The target is an Arm DNA-binding domain-containing protein from Flavobacteriaceae, or possibly one domain of it.

Target sequence: MTIMRTSNTFSVLFWVDPKREVNHHVMIYARITVNQKRVLVSLKQKISIDLWDFQKRRAKGSSTKAKQINHYLDSVKARFFHCYQELTSKGKKLQES

Starting binder sequence: MSERERERRRMRRFFNRIARELGLEIVIPADDTERLRNLSIEELRRLRRRYRDDSLPYEMVAEILREKEAAQ

Co-folded model of the target and the binder:
Amino acid sequence: MTIMRTSNTFSVLFWVDPKREVNHHVMIYARITVNQKRVLVSLKQKISIDLWDFQKRRAKGSSTKAKQINHYLDSVKARFFHCYQELTSKGKKLQES
Amino acid sequence: MSERERERRRMRRFFNRIARELGLEIVIPADDTERLRNLSIEELRRLRRRYRDDSLPYEMVAEILREKEAAQ
């Protein structure tokens, strides 16, 4: 039973709130999970609700706007993952005195 | 201070650091679930009304509320 919980976990899930549409745009949020701890953050980035793919949780298509948004989403995930790796590699040394 | 409390503080610092570096805003901190479980049923119902019913904050509060109502 304890073996199932020994690995570190990390995930990022992007989502929008369609009920908060203003002028056809919605704010993008991220739920970040690290070892079963979750935080909800605002990316402070809006997207046209028509451009958002609700199933894939990213911008649709290959337009310049879609590529720019998806590149930004990828960079956010990568930066969180980088910091997660740094914390994990230092996990035994991170003690509050 | 217990090891669990030390881990919670490390995780809080981790999320705060990343949000600050990326210029992002934390909307719901990672360790608020424990605080929410200490609220009364009425306080949880009032808090739930502040969120949209398809949002993650709503789902988190609704889950805790269901657990408390089932234990009533």
């Amino acid at each position: 039973m304890t073996i199932m919980r020994t690995s570190n976990t990390f995930s990022v899930l992007f989502w929008v709130d369609p009920k908060r549409e203003v002028n056809h745009h919605v704010m993008i949020y991220a739920r970040i999970t690290v070892n079963q701890k979750r935080v909800l953050v605002s990316l402070k980035q809006k997207i046209s609700i028509d451009l958002w793919d609700f199933q894939k949780r990213r911008a649709k298509g290959s337009s310049t706007k879609a590529k720019q948004i998806n590149h930004y989403l990828d960079s956010v995930k990568a930066r969180f993952f980088h910091c997660y790796q740094e914390l994990t590699s230092k996990g035994k040394k991170l003690q509050e005195s | 201070m217990s090891e669990r409390e030390r881990e919670r503080r490390r995780m809080r610092r981790f999320f705060n650091r990343i949000a600050r570096e990326l210029g992002l805003e934390i909307v719901i901190p990672a360790d608020d679930t424990e605080r929410l479980r200490n609220l009364s049923i009425e306080e949880l119902r009032r808090l739930r009304r502040r969120y949209r019913d398809d949002s993650l904050p709503y789902e988190m509060v609704a889950e805790i509320l269901r657990e408390k109502e089932a234990a009533q």

Nothing here is measured in the lab: all structures and effects on binding are computational predictions.

Should E25F be considered a gain-of-binding variant? No, it is predicted to lose binding. In the starting design, our first reference, Glu25 sits on the binder's strand and makes a backbone hydrogen bond with the target's Ser42. With phenylalanine there, the binder has no reliable modelled placement, so we cannot say which contacts suffer. The starting design remains the reference.

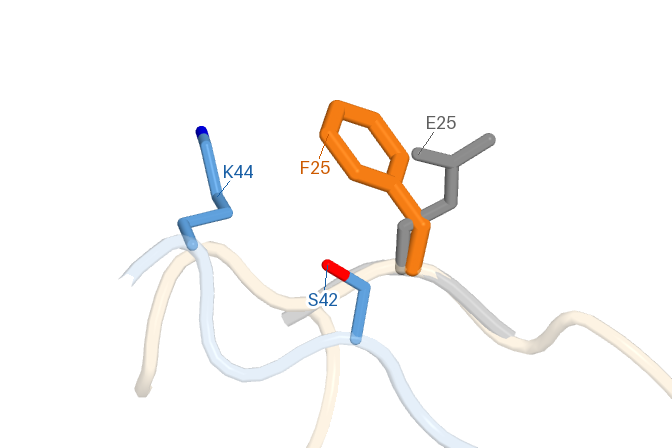
E25F beside the target's Ser42 and Lys44, with the old side chain in gray, the new one in orange and target residues in blue. Each close-up shows one of several predicted models, with close polar atoms joined by dashes; the text counts only contacts that most of the models share.

What is the verdict on R37Q: a help, a hindrance, or neither? A large predicted help. Arg37, in the binder's second helix, has no lasting contact with the target, and Gln37 only grazes the target's Gln36 and Arg38. The benefit may come from removing a positive charge near the target's Lys37 and Arg38. Elsewhere, the binder's Asp54 and Leu56 pick up the target's Arg20, while its Arg17 loses a salt bridge to Glu86. This design becomes the reference.

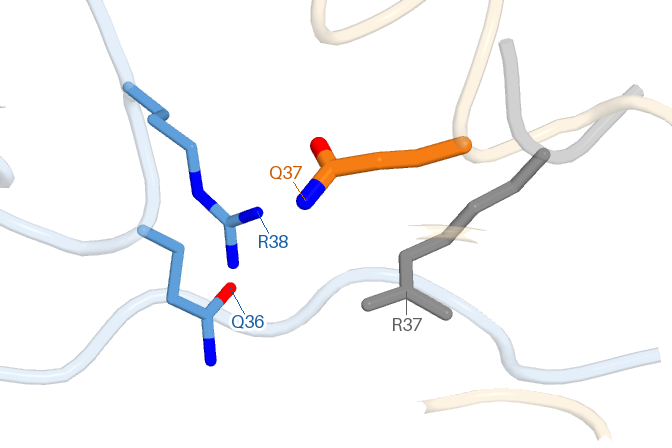
R37Q near the target's Gln36 and Arg38, with the old binder laid onto the new pose.

Would E25Y tighten or loosen the grip on the target? Loosen it, according to the prediction. The binder's Tyr25 keeps the backbone bond to the target's Ser42 and leans against that residue, but gives up the contact Glu25 makes with Lys44 in the reference. Together with the phenylalanine result, this suggests that an aromatic ring is a poor fit at this polar spot. The reference stays.

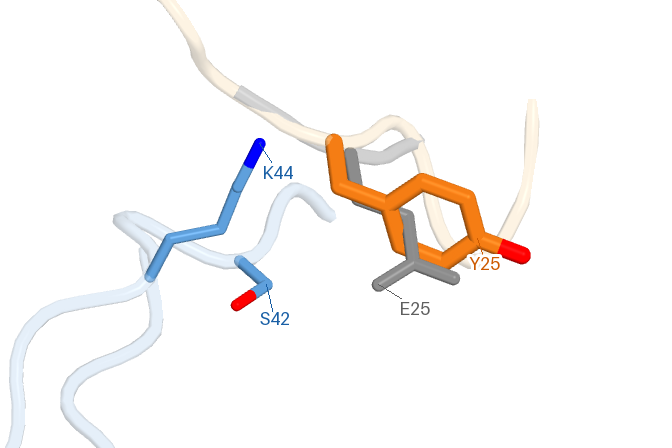
E25Y with the target's Ser42 and Lys44.

Does L22N count as a gain of binding? No, predicted binding is about neutral. Leu22, in the binder's first helix, rests against the target's Arg79 and Phe80. The smaller, polar asparagine keeps only Arg79, and the binder's Phe15 also slips off the target's Ile32. These losses have little apparent cost, but the replacement is not kept.

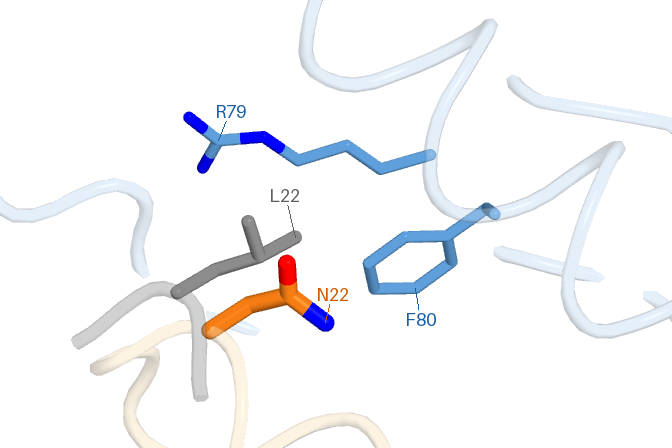
L22N with the target's Arg79 and Phe80.

Are F14S and A30P together a help, a hindrance, or neither? A predicted hindrance. Phe14, in the binder's first helix, lies against the target's Cys83 and Tyr84, whereas serine hardly reaches Cys83. In the second helix, proline turns the faint contacts of Ala30 into a firmer one with the target's Val39. Losing the ring's hydrophobic cover is a plausible cause, but proline also constrains the backbone, and the two effects cannot be separated. Neither replacement goes forward.

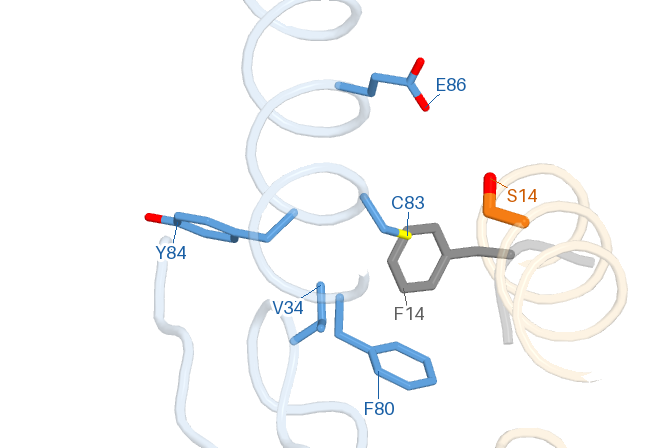
F14S with the target's Val34, Phe80, Cys83, Tyr84 and Glu86.

Would M11Q with I64W tighten or loosen the grip? Loosen it greatly, in the model. Met11, in the binder's first helix, touches the target's Val34, Lys37 and Leu87, and glutamine retains only Lys37. In the fourth helix, Trp64 presses against the target's Arg38, which Ile64 merely brushes, while the binder's Met60 loses Arg38 and its Glu63 loses Arg31. A polar group in a greasy patch could be responsible, as could a bulky ring displacing its neighbours. The reference is unchanged.

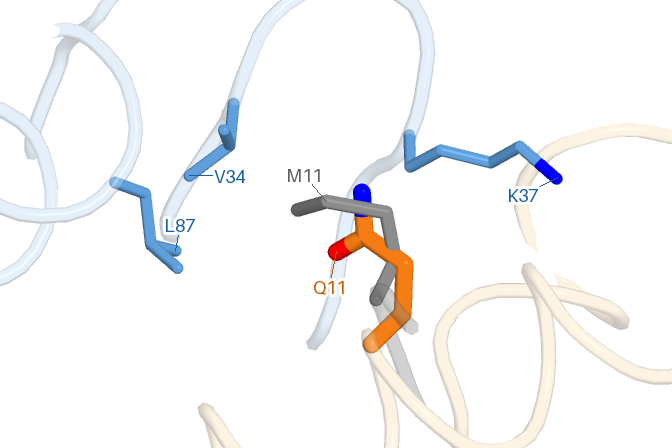
M11Q with the target's Val34, Lys37 and Leu87.

Should I18L plus A30L be considered a gain-of-binding variant? Yes, it is predicted to gain binding. Leu18, in the binder's first helix, meets the same target residues as isoleucine, Phe80 and Cys83. Leu30 reaches further than alanine and settles against the target's Lys37, probably using the hydrocarbon part of the lysine. The binder's Gln37 also gains a hydrogen bond to the backbone of the target's Gln36. Neither replacement can be credited alone, and both enter the new reference.

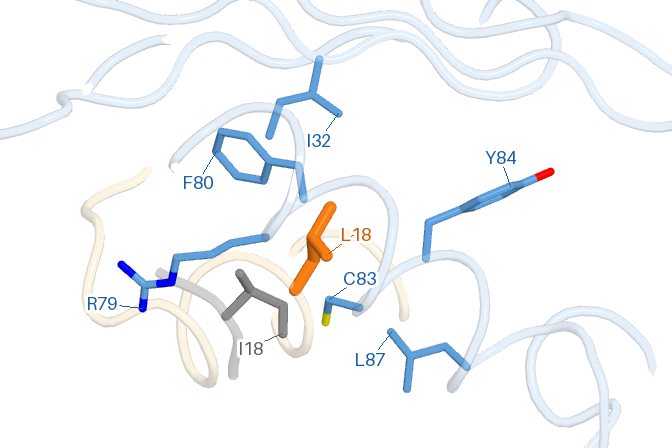
I18L with the target's Ile32, Arg79, Phe80, Cys83, Tyr84 and Leu87.

What about T33D: help, hindrance, or neither? A large predicted hindrance. Thr33, in the binder's second helix, lies against the target's Arg38 and hydrogen bonds to its backbone. Aspartate keeps both interactions, though the binder's Met11 and Phe15 lose the target's Lys37. The contacts do not readily explain so large a drop. One possibility is that a charged group is costly to shield from water this close to the target's backbone. Thr33 stays.

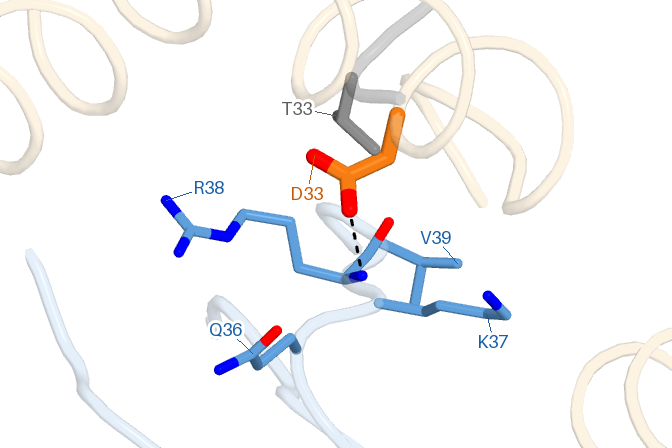
T33D with the target's Gln36, Lys37, Arg38 and Val39.

Would L22N, made on the current reference, tighten or loosen the grip? Tighten it, the prediction says. Where the binder's Leu22 simply touches the target's Arg79 and Phe80, Asn22 now hydrogen bonds to Arg79 while staying against Phe80. The binder's Phe14 also regains contact with the target's Cys83. The same replacement is neutral on the earlier background, so its value seems to depend on its surroundings, perhaps on Leu18 one helical turn away. This design becomes the reference.

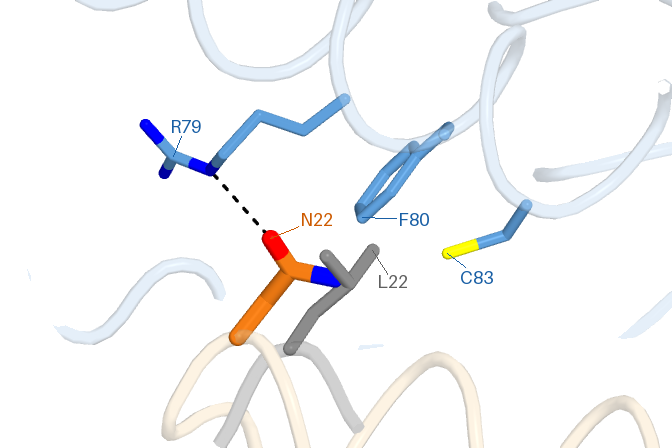
L22N with the target's Arg79, Phe80 and Cys83.

Is L56V a gain-of-binding variant? No, computed binding is about the same. Leu56, in the binder's fourth helix, contacts the target's Trp15, Tyr29 and Leu40, while the shorter valine only skims Arg20. New backbone hydrogen bonds, from the binder's Gly23 to the target's Lys44 and from its Ser55 to Arg20, may offset the loss. The reference keeps leucine.

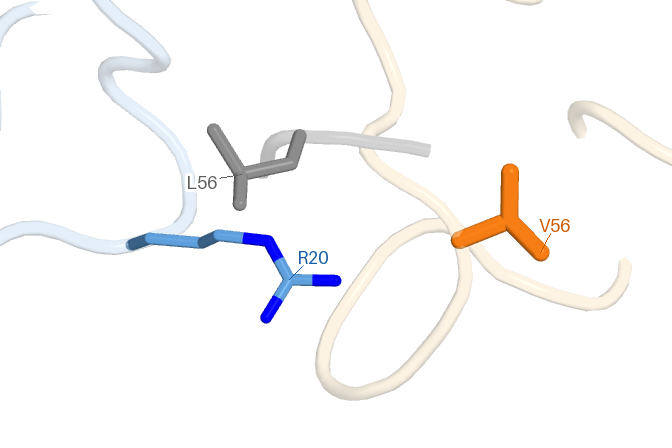
L56V near the target's Arg20, with the old binder laid onto the new pose.

Is P57K a help, a hindrance, or neither? A help, by prediction. Neither proline nor lysine at this position in the binder's fourth helix holds a steady contact with the target. New hydrogen bonds appear elsewhere, from the binder's Ser55 to the target's Asp17 and from its Gln37 to Arg38. The effect therefore looks indirect, with the removal of a rigid proline perhaps letting the helix sit differently. Lys57 joins the reference.

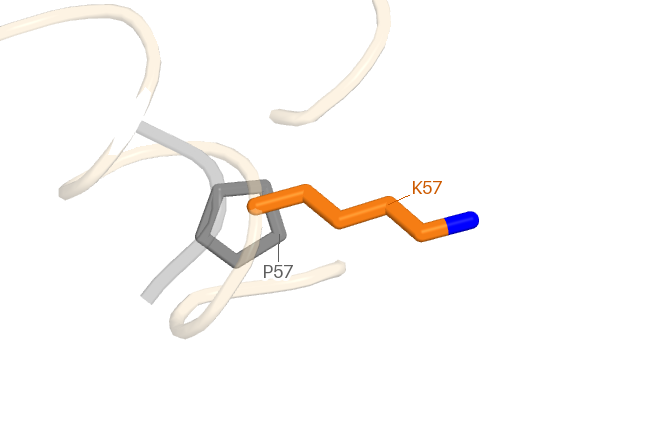
P57K, with no target residue close enough to be drawn.

Would T33L tighten or loosen the grip? It is expected to loosen it. The binder's Leu33 touches the target's Arg38 and Val39 but cannot make threonine's side-chain hydrogen bond to the Arg38 backbone. The binder's Met60 and Glu63 also lose the target's Arg38 and Arg31, respectively. Since aspartate keeps the bond and still fares badly, the site seems to want a side chain that is small, polar and uncharged all at once. Threonine is retained.

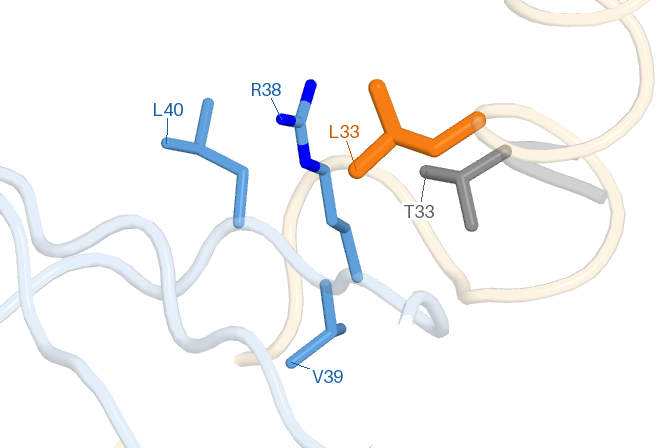
T33L with the target's Arg38, Val39 and Leu40.

Should L56F be called a gain of binding? No, it is neutral in the model. Phenylalanine meets the same target residues as the binder's Leu56 does in this reference: Trp15, Arg20, Tyr29 and Leu40. With valine also neutral, the position appears to accept hydrophobic side chains of quite different sizes without rewarding extra bulk. The reference stands.

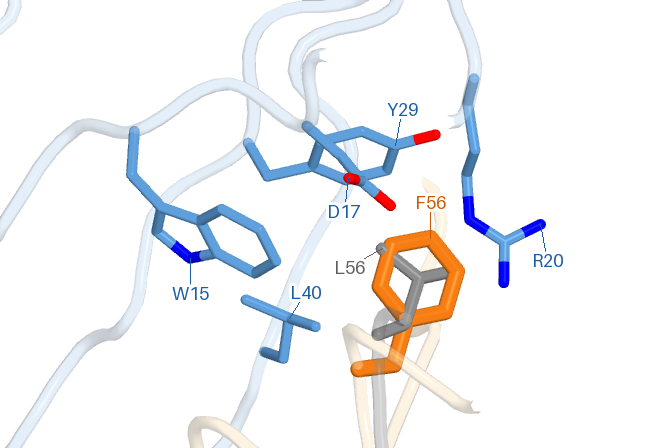
L56F with the target's Trp15, Asp17, Arg20, Tyr29 and Leu40.

And the verdict on Q37S: help, hindrance, or neither? Neither, really, as predicted. The binder's Gln37 hydrogen bonds to the target's Arg38 and to the backbone of Gln36, while serine is left with only a glancing contact with Arg38. That these bonds can go so cheaply supports the idea that R37Q works mainly by removing arginine. Glutamine stays in the reference.

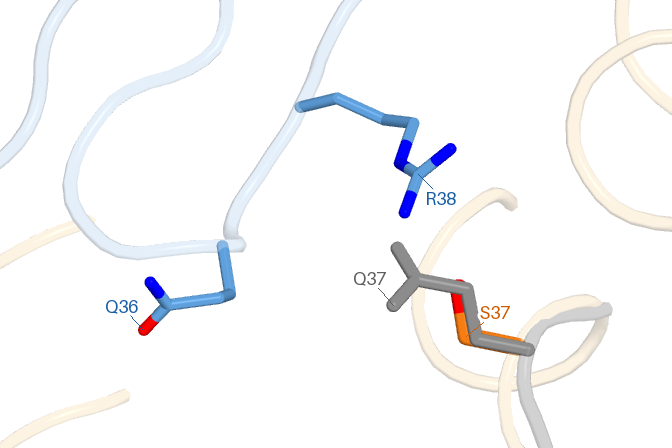
Q37S with the target's Gln36 and Arg38.

Would R17Q tighten or loosen the grip? Likely neither, going by the prediction. Arg17, in the binder's first helix, forms a salt bridge with the target's Glu86 in the current reference, and glutamine makes no persistent contact. Salt bridges exposed to water often add little, because water already satisfies both charges, and that may apply here. The replacement is not adopted.

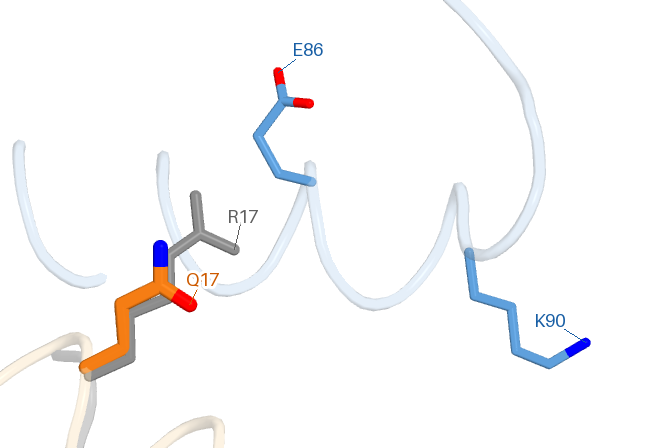
R17Q with the target's Glu86 and Lys90.

Does E25R qualify as a gain-of-binding variant? No, predicted binding is neutral. Like glutamate, the binder's Arg25 keeps the backbone hydrogen bond to the target's Ser42. Reversing the charge makes little difference, whereas both aromatic replacements do worse, so a flexible, polar side chain seems to matter more than the sign of its charge. Glu25 remains.

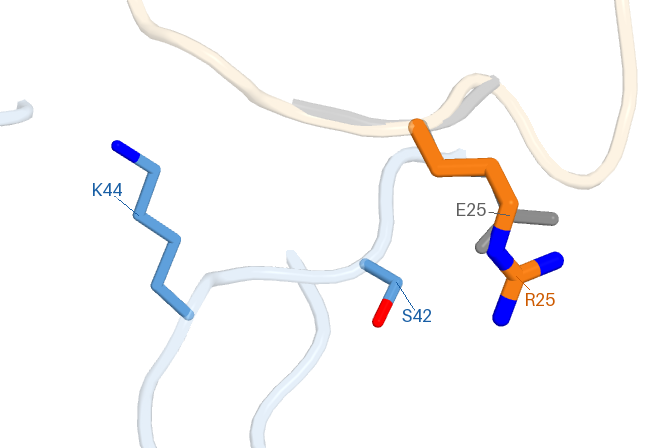
E25R with the target's Ser42 and Lys44.

Is R52A a help, a hindrance, or neither for binding? Neither, in the computed complex. Arg52 lies in a binder loop and only just reaches the target's Lys19, and the same is true of alanine. Trimming a positive charge near a lysine might sound useful, but these residues are probably too loosely associated for it to matter. The reference is kept.

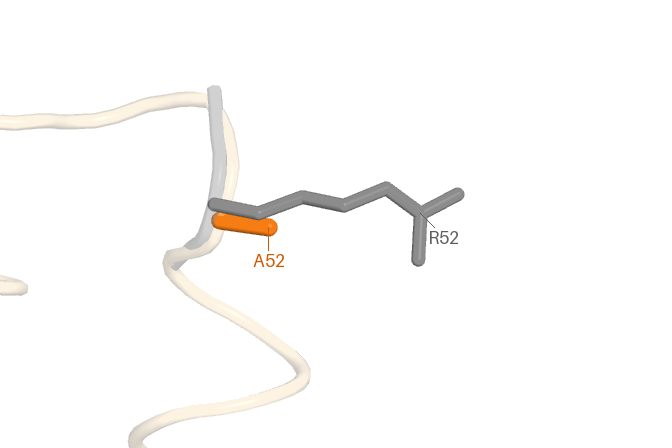
R52A, with no target residue near enough to be drawn.

Would R10H tighten or loosen the grip? Neither, the model suggests. Arg10, in the binder's first helix, has no stable partner on the target, while histidine rests against the target's Leu87. This added contact, apparently at the rim of the hydrophobic patch, brings no clear benefit, and the reference keeps arginine.

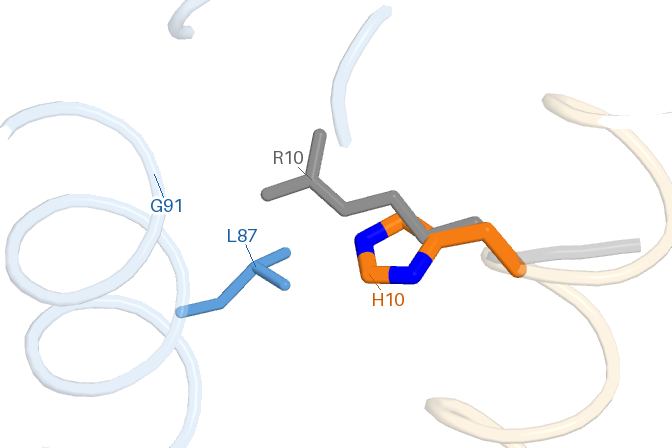
R10H with the target's Leu87 and Gly91.

The best design overall carries I18L, L22N, A30L, R37Q and P57K. It is predicted to bind far better than the start, and its interface is modelled with confidence.

Final binder sequence: MSERERERRRMRRFFNRLARENGLEIVIPLDDTERLQNLSIEELRRLRRRYRDDSLKYEMVAEILREKEAAQ

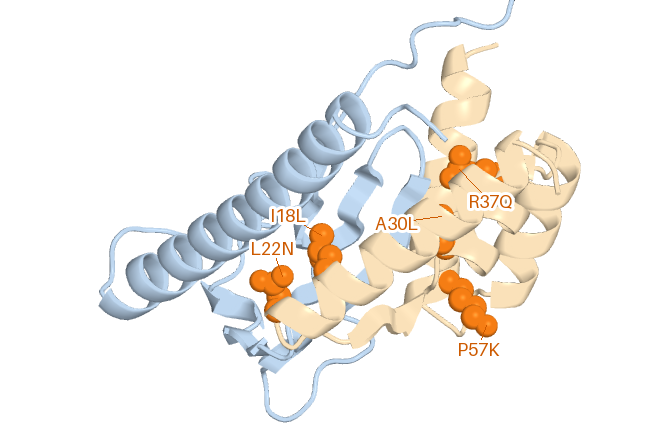
The whole final complex, with the target in pale blue, the binder in pale orange and the side chains that differ from the start as orange spheres.

So what does this target want from a binder? The predictions favor a first helix that lays hydrophobic side chains, Met11, Phe14, Phe15 and Leu18, over the target's Ile32, Val34, Val39, Phe80, Cys83, Tyr84 and Leu87. Designs that make position 11 or 14 polar do worse, although each includes another replacement. At the edge of this patch, binder position 22 can benefit from asparagine, depending on its surroundings.

Along the binder's strand, the favored designs keep backbone hydrogen bonds from Glu25 to the target's Ser42 and from Val27 and Ile28 to its Leu40. Position 25 accepts a flexible side chain of either charge, but aromatic rings are best avoided. In the second helix, the predictions favor threonine at 33, bonded to the backbone of the target's Arg38, over aspartate or leucine. They also favor a neutral, polar residue over arginine at 37. Leu30, against the target's Lys37, is supported only as a pair with Leu18.

In the fourth helix, binder position 56 tolerates a range of hydrophobic side chains near the target's Trp15, Tyr29 and Leu40, and lysine is preferred to proline at 57. The replacements at peripheral binder positions 10, 17 and 52 make little predicted difference. Overall, the predictions favor preserving the hydrophobic patch, the strand pairing and Thr33, while keeping positive charge away from position 37.